The starting design is a 68-residue minibinder whose two helices, joined by an acidic loop, lie against a COQ10 START domain-containing protein (coenzyme Q-binding protein).

Target sequence: MDWCRYRFRSVWDLTAPPDAVYAVLERVEEYPGWWRQVREVTSVDERTATTRLRSLVPYDLCVTARESRRDPAGLVLEAALSGDLEGWARWTLFGHRGGTRAVYEQAVEVRKPLMRRLAVPGRPVFRANHALMMSSGRRGLRRRLDEGSRTGRAVEERRFG

Starting binder: QPPPVPKHILRLLIILAKIMYQKLKKNLEDDDDDDDDDEELEEALEKFQKDFKITLKYAKKNGVFLYV

The predicted pose of the binder on its target:
Amino acid sequence: MDWCRYRFRSVWDLTAPPDAVYAVLERVEEYPGWWRQVREVTSVDERTATTRLRSLVPYDLCVTARESRRDPAGLVLEAALSGDLEGWARWTLFGHRGGTRAVYEQAVEVRKPLMRRLAVPGRPVFRANHALMMSSGRRGLRRRLDEGSRTGRAVEERRFG
Amino acid sequence: QPPPVPKHILRLLIILAKIMYQKLKKNLEDDDDDDDDDEELEEALEKFQKDFKITLKYAKKNGVFLYV
Repeated sequence: MDWCRYRFRSVWDLTAPPDAVYAVLERVEEYPGWWRQVREVTSVDERTATTRLRSLVPYDLCVTARESRRDPAGLVLEAALSGDLEGWARWTLFGHRGGTRAVYEQAVEVRKPLMRRLAVPGRPVFRANHALMMSSGRRGLRRRLDEGSRTGRAVEERRFG
Repeated sequence: QPPPVPKHILRLLIILAKIMYQKLKKNLEDDDDDDDDDEELEEALEKFQKDFKITLKYAKKNGVFLYV
């Protein structure tokens, strides 16, 4: 059954410092504000949220994320995933030339019954959808981090102006 | 043995895969990035192409091919 399993790794180079990137990534409930495909995030408890993910296919994926690691000193954020996808996802951040190198890793098995039935012929669709989601997320995160930098400057300027 | 995927679904999957491939290329060709993104793009396109060949073989075995 390897056709239902996927591993992904992406590297996002960001100009913001690691602490600023970490602060945005740890607020999963705010992801819909900058990551287009993350449509809804609803907290279940302090470590658990349900998420609704939109794709170009005509249905959503509902995935529950349970925090398994929150390590601000090591710059790691990891969640166990369940629901329509089962597995884990992890952010690992590194300082990189005055900014941040953010490594996203994910290992999942598709659990949604229709998608399992179409696992072989649909594999390129799932892979392309993931890549489009990552491309959109990278741009959204950059924009969100740039807005945070400008907002901080604007607030300081108004205070003195 | 599970029933084969209906032919019209296979045709839709092939069409959708082509649309998503073009959108991926467009999104990754839109400027904003440097050499590291080019390498990641090449890897993603290679993996997509491998999977798409498998999809086409699966469709052919089930009596589906698209005229070009």

The binder's first helix lays mostly nonpolar side chains along the target's helical surface from Leu118 to Leu132. Its second helix runs past target Pro121, Pro124 and Arg127, while the acidic stretch reaches target Arg138 and a neighboring strand. All structures and binding outcomes here are computed, and none has been measured. Mutations always refer to the binder.

## Trial 1: Leu24 and Thr55

Modeled together, Leu24Tyr and Thr55Ser appear to impair binding severely. Leu24, in the first helix, rests against target Ala131 and Leu132. Thr55, in the second, touches target Pro121 and Pro124 and hydrogen-bonds to the Pro121 backbone. The variant cannot be placed reliably; tyrosine may crowd its site, or serine may miss threonine's methyl group.

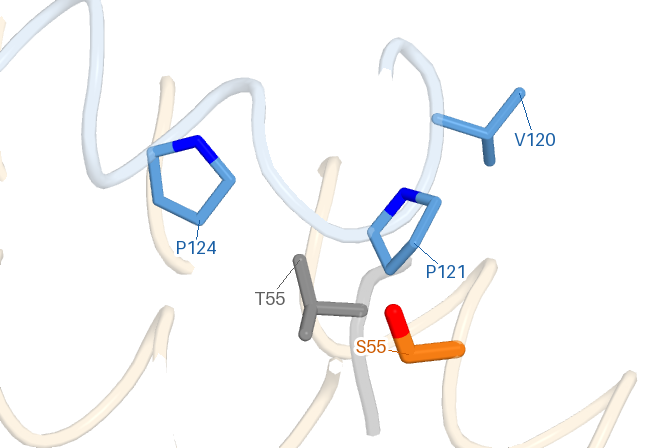
Thr55Ser overlaid on the earlier pose near target Val120, Pro121 and Pro124, with the old side chain gray, the new one orange and target residues blue. Here and below, any dashes link polar atoms that lie close in one sampled model; the discussion ignores those that don't recur across predictions.

## Trial 2: Asn27 and Ile54

Asn27Trp with Ile54Trp greatly weakens predicted affinity. Asn27, late in the first helix, makes a backbone hydrogen bond with target Arg139, and Ile54, in the second, meets target Trp3. No dependable pose emerges, perhaps because one or both indole rings are too bulky.

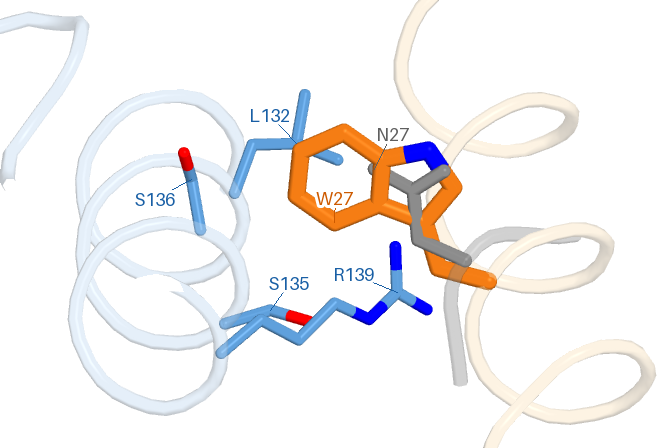
Asn27Trp near target Leu132, Ser135 and Arg139.

## Trial 3: Leu13 and Glu40

For Leu13Tyr and Glu40Ser, the computed verdict is worse binding. In the first helix, Tyr13 keeps leucine's contacts with target Pro121 and Gly122 and adds Leu118. In the second, Ser40 trades a hydrogen bond to target Ser10 for one to the Val11 backbone. Binder Thr55 loses target Pro124 and moves its hydrogen bond from Pro121 to Val120, suggesting that the larger ring disturbs the fit nearby.

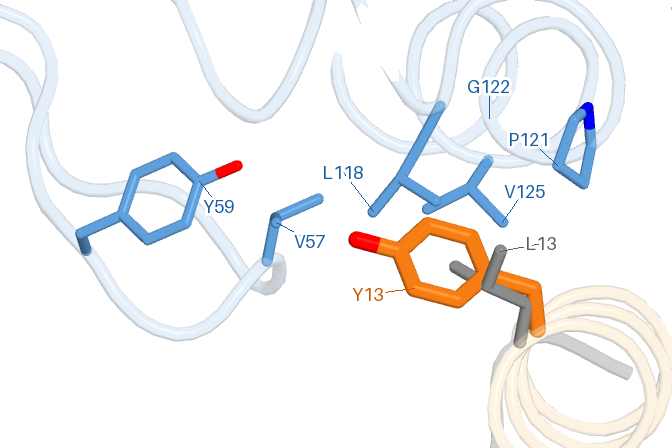
Leu13Tyr near target Leu118, Pro121 and Gly122.

## Trial 4: Asn27, Asp33 and Leu45

Asn27Leu, Asp33Tyr and Leu45Ile give a predicted improvement on the best design so far. Leu27 gives up the backbone hydrogen bond and only grazes the target. In the loop, Tyr33 replaces a salt bridge to target Arg138 with a hydrogen bond to Ser135 and contact with Arg139. Position 45, in the second helix, makes no lasting contact either way.

Binder Asp30 and Glu40 gain salt bridges to target Arg139 and Arg138, respectively, so other acids may compensate for the lost charge. All three mutations carry forward, with no way to divide the credit.

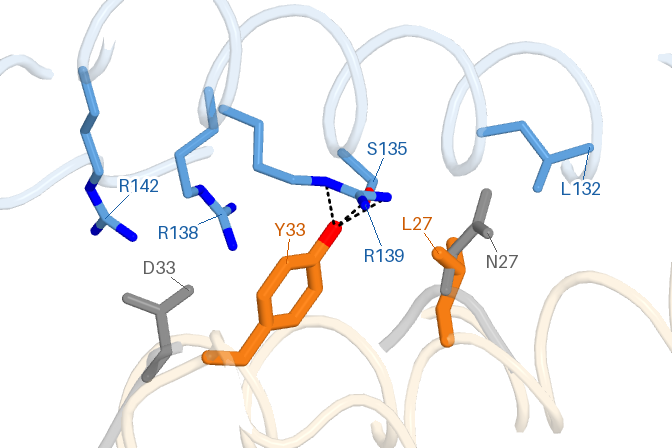
Asp33Tyr and Asn27Leu near target Leu132, Ser135, Arg138 and Arg139.

## Trial 5: Glu40, Asp51 and Phe52

With Glu40Gln, Asp51Glu and Phe52Trp, all in the second helix, modeled affinity is badly compromised. Gln40 loses target Ser10 and the Arg138 salt bridge, while Glu51 preserves aspartate's bridges to target Arg123 and Arg127. Trp52 only brushes target Pro124, which phenylalanine sits against, and binder Thr55 loses that proline too. Poorer packing around Pro124 is a plausible cause.

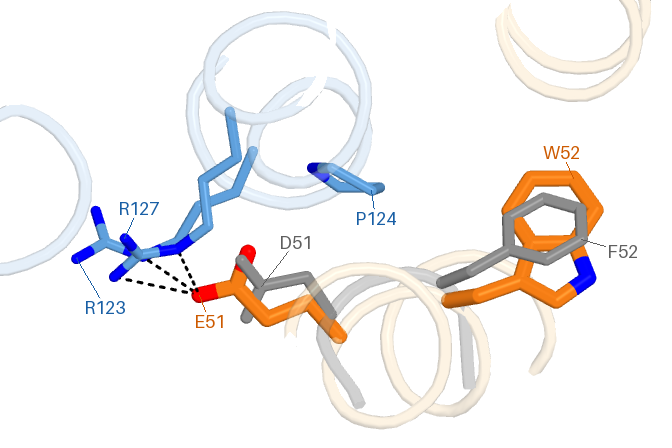
Asp51Glu and Phe52Trp near target Arg123, Pro124 and Arg127.

## Trial 6: Lys23 and Glu40

Given Lys23Glu and Glu40Tyr, the variant is expected to roughly equal the best design so far. In the first helix, Glu23 keeps target Leu132 but loses Leu56. Tyr40 exchanges glutamate's hydrogen bonds and salt bridge for contact with target Ala131 and Met134, still touching Ser10. The new packing may offset the polar losses, but neither mutation is kept.

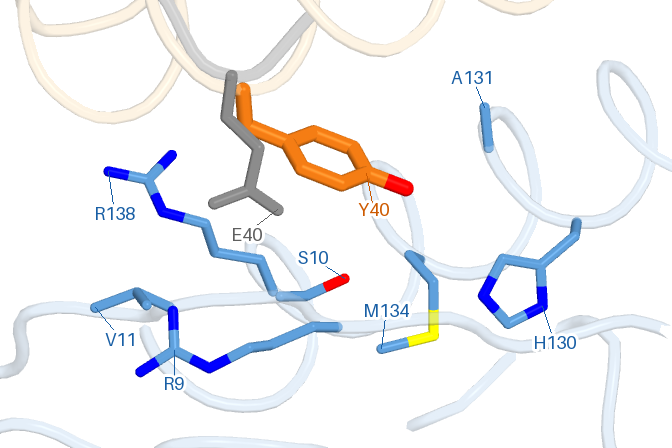
Glu40Tyr near target Ser10, Ala131, Met134 and Arg138.

## Trial 7: Asp30, Asp51 and Tyr58

In the model, Asp30Ala, Asp51Leu and Tyr58Gln sharply impair binding. They remove the acid that pairs with target Arg139, the acid that pairs with Arg123 and Arg127, and the second-helix ring that covers target Val120 and Pro121. The variant has no trustworthy pose, and any of these losses could be responsible.

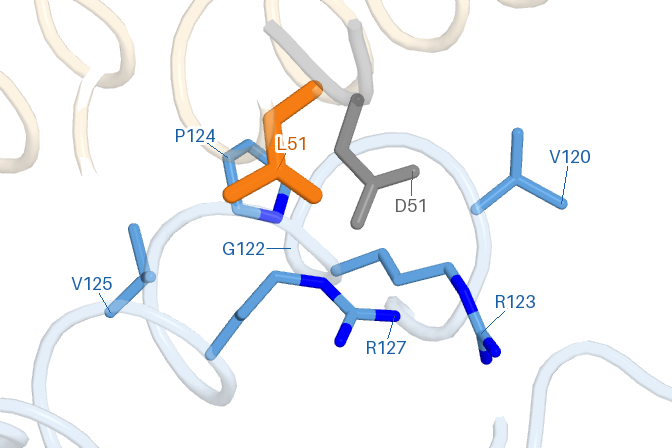
Asp51Leu overlaid on the earlier pose near target Arg123, Pro124 and Arg127.

## Trial 8: Pro3, Val5 and Ala17

Pro3Glu, Val5Gln and Ala17Val are predicted to weaken affinity greatly. In the N-terminal tail, Pro3 skims target Arg117 and Val5 lies against Leu118; Ala17, in the first helix, just reaches target Val125. The new placement is uncertain. Glutamine may suit the leucine contact poorly, or branched valine may not fit where alanine does.

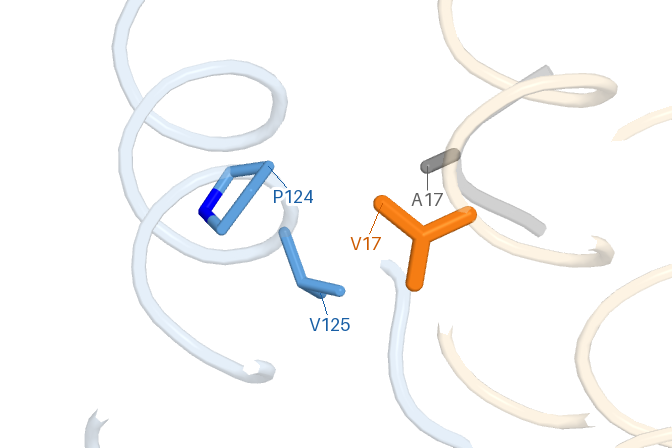
Ala17Val near target Pro124 and Val125.

## Trial 9: Leu27, Phe52 and Ile54

The verdict on Leu27Glu, Phe52Asn and Ile54Val is much worse predicted binding. Glu27 forms a salt bridge with target Arg139 as binder Asp30 loses its own. Asn52 lets go of target Pro124, Val54 leaves Trp3, and the pose shifts. Replacing a ring with a small polar group probably loosens the second helix's hold.

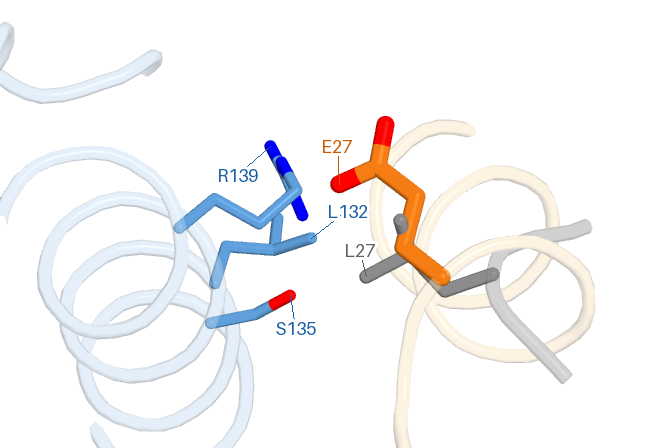
Leu27Glu near target Leu132, Ser135 and Arg139.

## Trial 10: Pro4, Leu10 and Tyr33

Pro4Trp, Leu10Tyr and Tyr33Glu produce a large computed regression from the best design so far. Pro4, in the tail, grazes target Arg117, and Leu10, in the first helix, sits against Pro121. Tyr33 engages target Ser135 and Arg139. With no reliable pose, crowding by the new rings and loss of the loop tyrosine are both possible explanations.

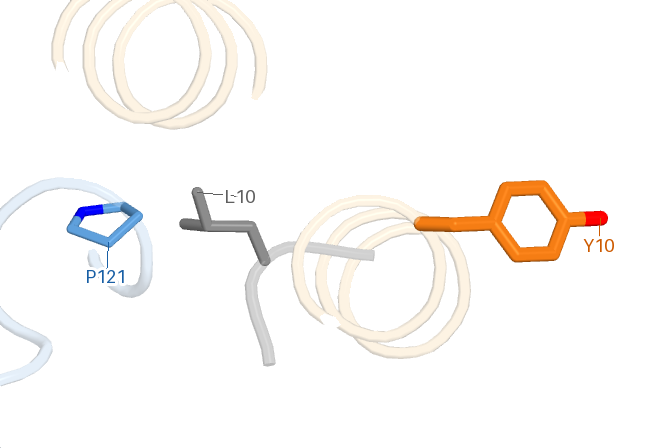
Leu10Tyr overlaid on the earlier pose near target Pro121.

## Trial 11: Glu40 and Ile54

With Glu40Asn and Ile54Val, modeled affinity is improved. Asn40 still touches target Ser10 and hydrogen-bonds to the Val11 backbone, but loses the Ser10 hydrogen bond and the Arg138 salt bridge. Val54 keeps target Trp3 this time, so valine itself need not explain the drop in trial 9. Binder Asp30, Tyr33 and Asp37 also lose polar links, and the contacts do not account for the gain. Both mutations carry forward.

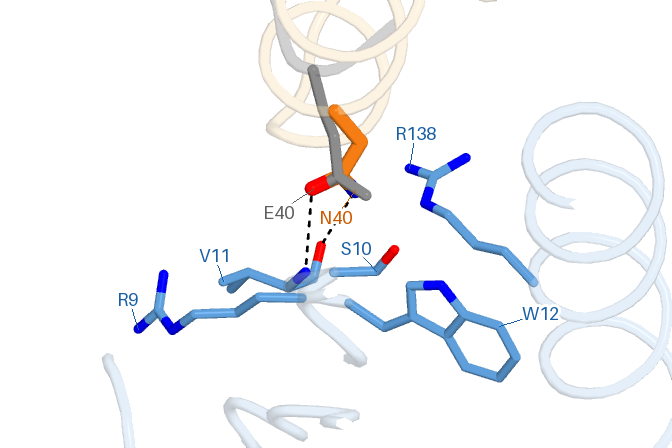
Glu40Asn near target Ser10, Val11 and Arg138.

## Trial 12: Leu24 and Phe52

Given Leu24Phe and Phe52Val, the variant is expected to fall far short of the best design so far. Leu24 nestles against target Ala128, Ala131 and Leu132, and Phe52 against Pro124. No clear pose is found. As in trial 1, a ring at position 24 may be too large, while valine may be too short to replace Phe52.

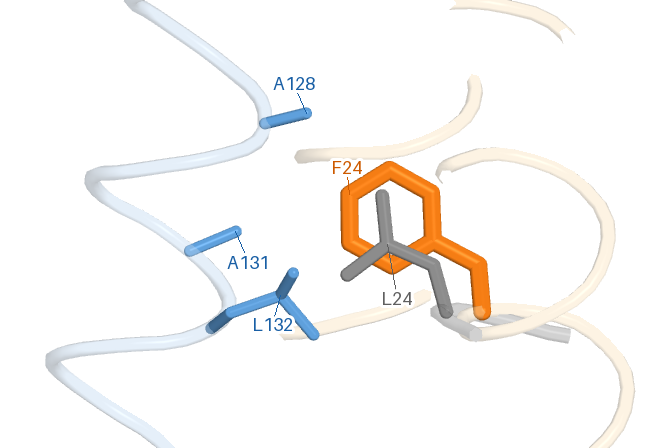
Leu24Phe near target Ala128, Ala131 and Leu132.

## Trial 13: Asp35 and Lys47

Modeled together, Asp35Glu and Lys47Ala appear to leave binding about the same. Both lie in the second helix, where position 35 has no lasting target contact before or after. Ala47 still touches target Arg127 and removes lysine's like charge beside it. That repulsion seems to cost little, and neither mutation is kept.

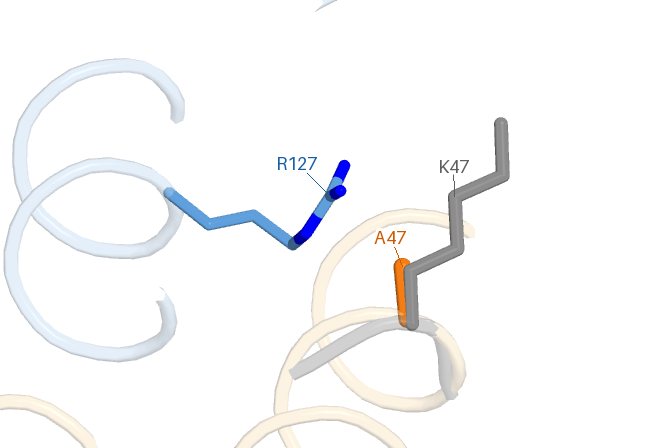
Lys47Ala beside target Arg127.

## Trial 14: Asp35, Phe52 and Thr55

Asp35Tyr, Phe52Met and Thr55Leu greatly weaken predicted affinity. Tyr35 also lacks a lasting contact, and Met52 retains target Pro124. Leu55 touches both target prolines but has no hydroxyl to bond with the Pro121 backbone. Binder Leu13, Val54 and Tyr58 lose target Gly122, Trp3 and Val120, respectively, suggesting that the helices seat less closely.

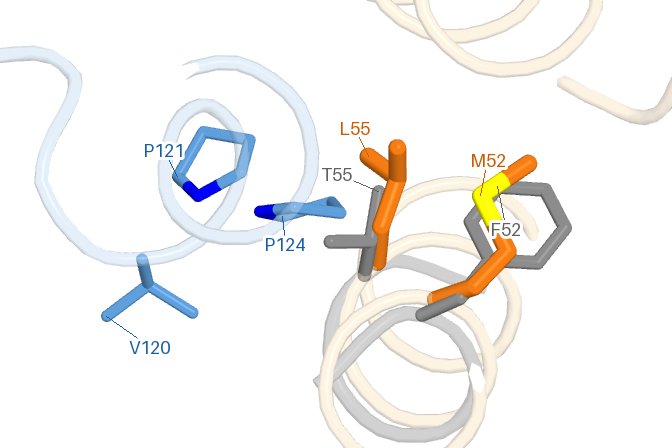
Thr55Leu and Phe52Met near target Val120, Pro121 and Pro124.

## Trial 15: Ala17 and Lys47

For Ala17Pro and Lys47His, the computed verdict is far worse binding. Ala17 lies near target Val125 and Lys47 beside Arg127, but the variant cannot be positioned with confidence. Proline breaks a helix's backbone hydrogen bonding, making it the likelier cause, especially as position 47 tolerates alanine.

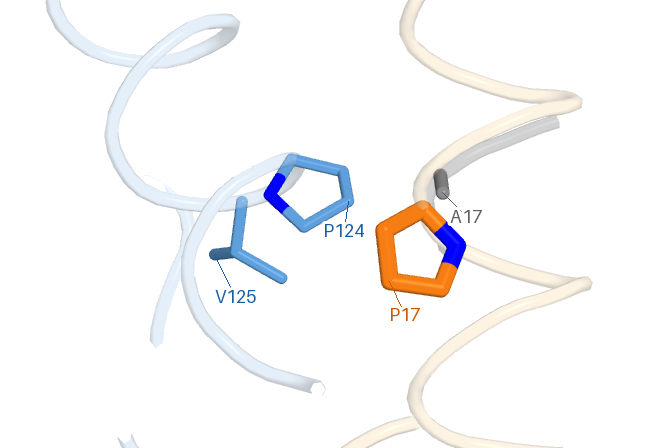
Ala17Pro near target Pro124 and Val125.

## Trial 16: Asp31, Asp36 and Asp37

Asp31Asn, Asp36Ala and Asp37Glu give a predicted improvement on the best design so far. In the loop, Asn31 gains a glancing contact with target Arg138. Early in the second helix, Ala36 touches target Val11 and removes an acid from beside target Asp13. Glu37 keeps the Arg138 salt bridge but loses a hydrogen bond to Ser135. Reduced repulsion may help, although binder Asp34 now approaches target Asp13. All three mutations are kept.

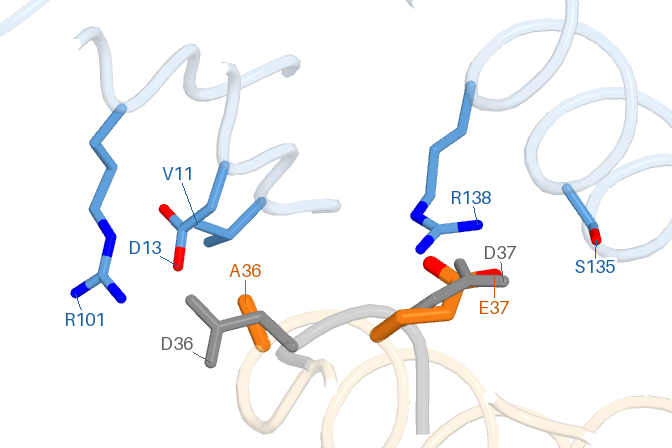
Asp36Ala and Asp37Glu near target Val11, Asp13, Ser135 and Arg138.

## What the predictions favor

The best design overall combines Asn27Leu, Asp31Asn, Asp33Tyr, Asp36Ala, Asp37Glu, Glu40Asn, Leu45Ile and Ile54Val. It has a confidently modeled interface and is predicted to bind far better than the starting design.

Final binder: QPPPVPKHILRLLIILAKIMYQKLKKLLEDNDYDDAEDENLEEAIEKFQKDFKVTLKYAKKNGVFLYV

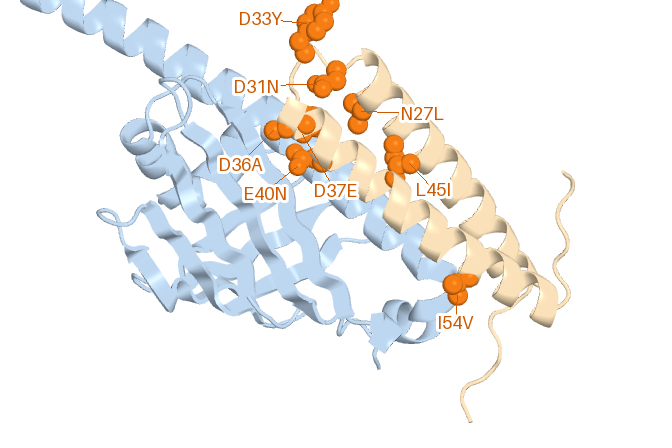
The whole final complex, with the target pale blue, the binder pale orange and side chains that differ from the start as orange spheres.

Because mutations come in groups, preferences at single positions are inferences. The predictions favor keeping aliphatic side chains along the target's surface from Leu118 to Leu132: binder Val5, Ile9, Leu10, Leu13, Leu16, Met20 and Leu24, with a small Ala17. Around target Pro121 and Pro124, they favor the rings of Phe48, Phe52 and Tyr58, and Thr55 with its hydrogen bond. Valine suffices at 54, against target Trp3.

Acids suit the target's arginines: binder Asp51 pairs with Arg123 and Arg127, and Asp32, Asp34 and Glu37 with Arg138, with Asp34 also reaching Arg142. Beside the strand carrying target Ser10, Val11 and Asp13, the best design uses small, neutral Ala36 and Asn40.

The predictions argue against aromatic rings at binder positions 10, 13 and 24, proline within the first helix, and replacing Asp51, Phe52 or Thr55, since every variant with such a change is expected to bind less well.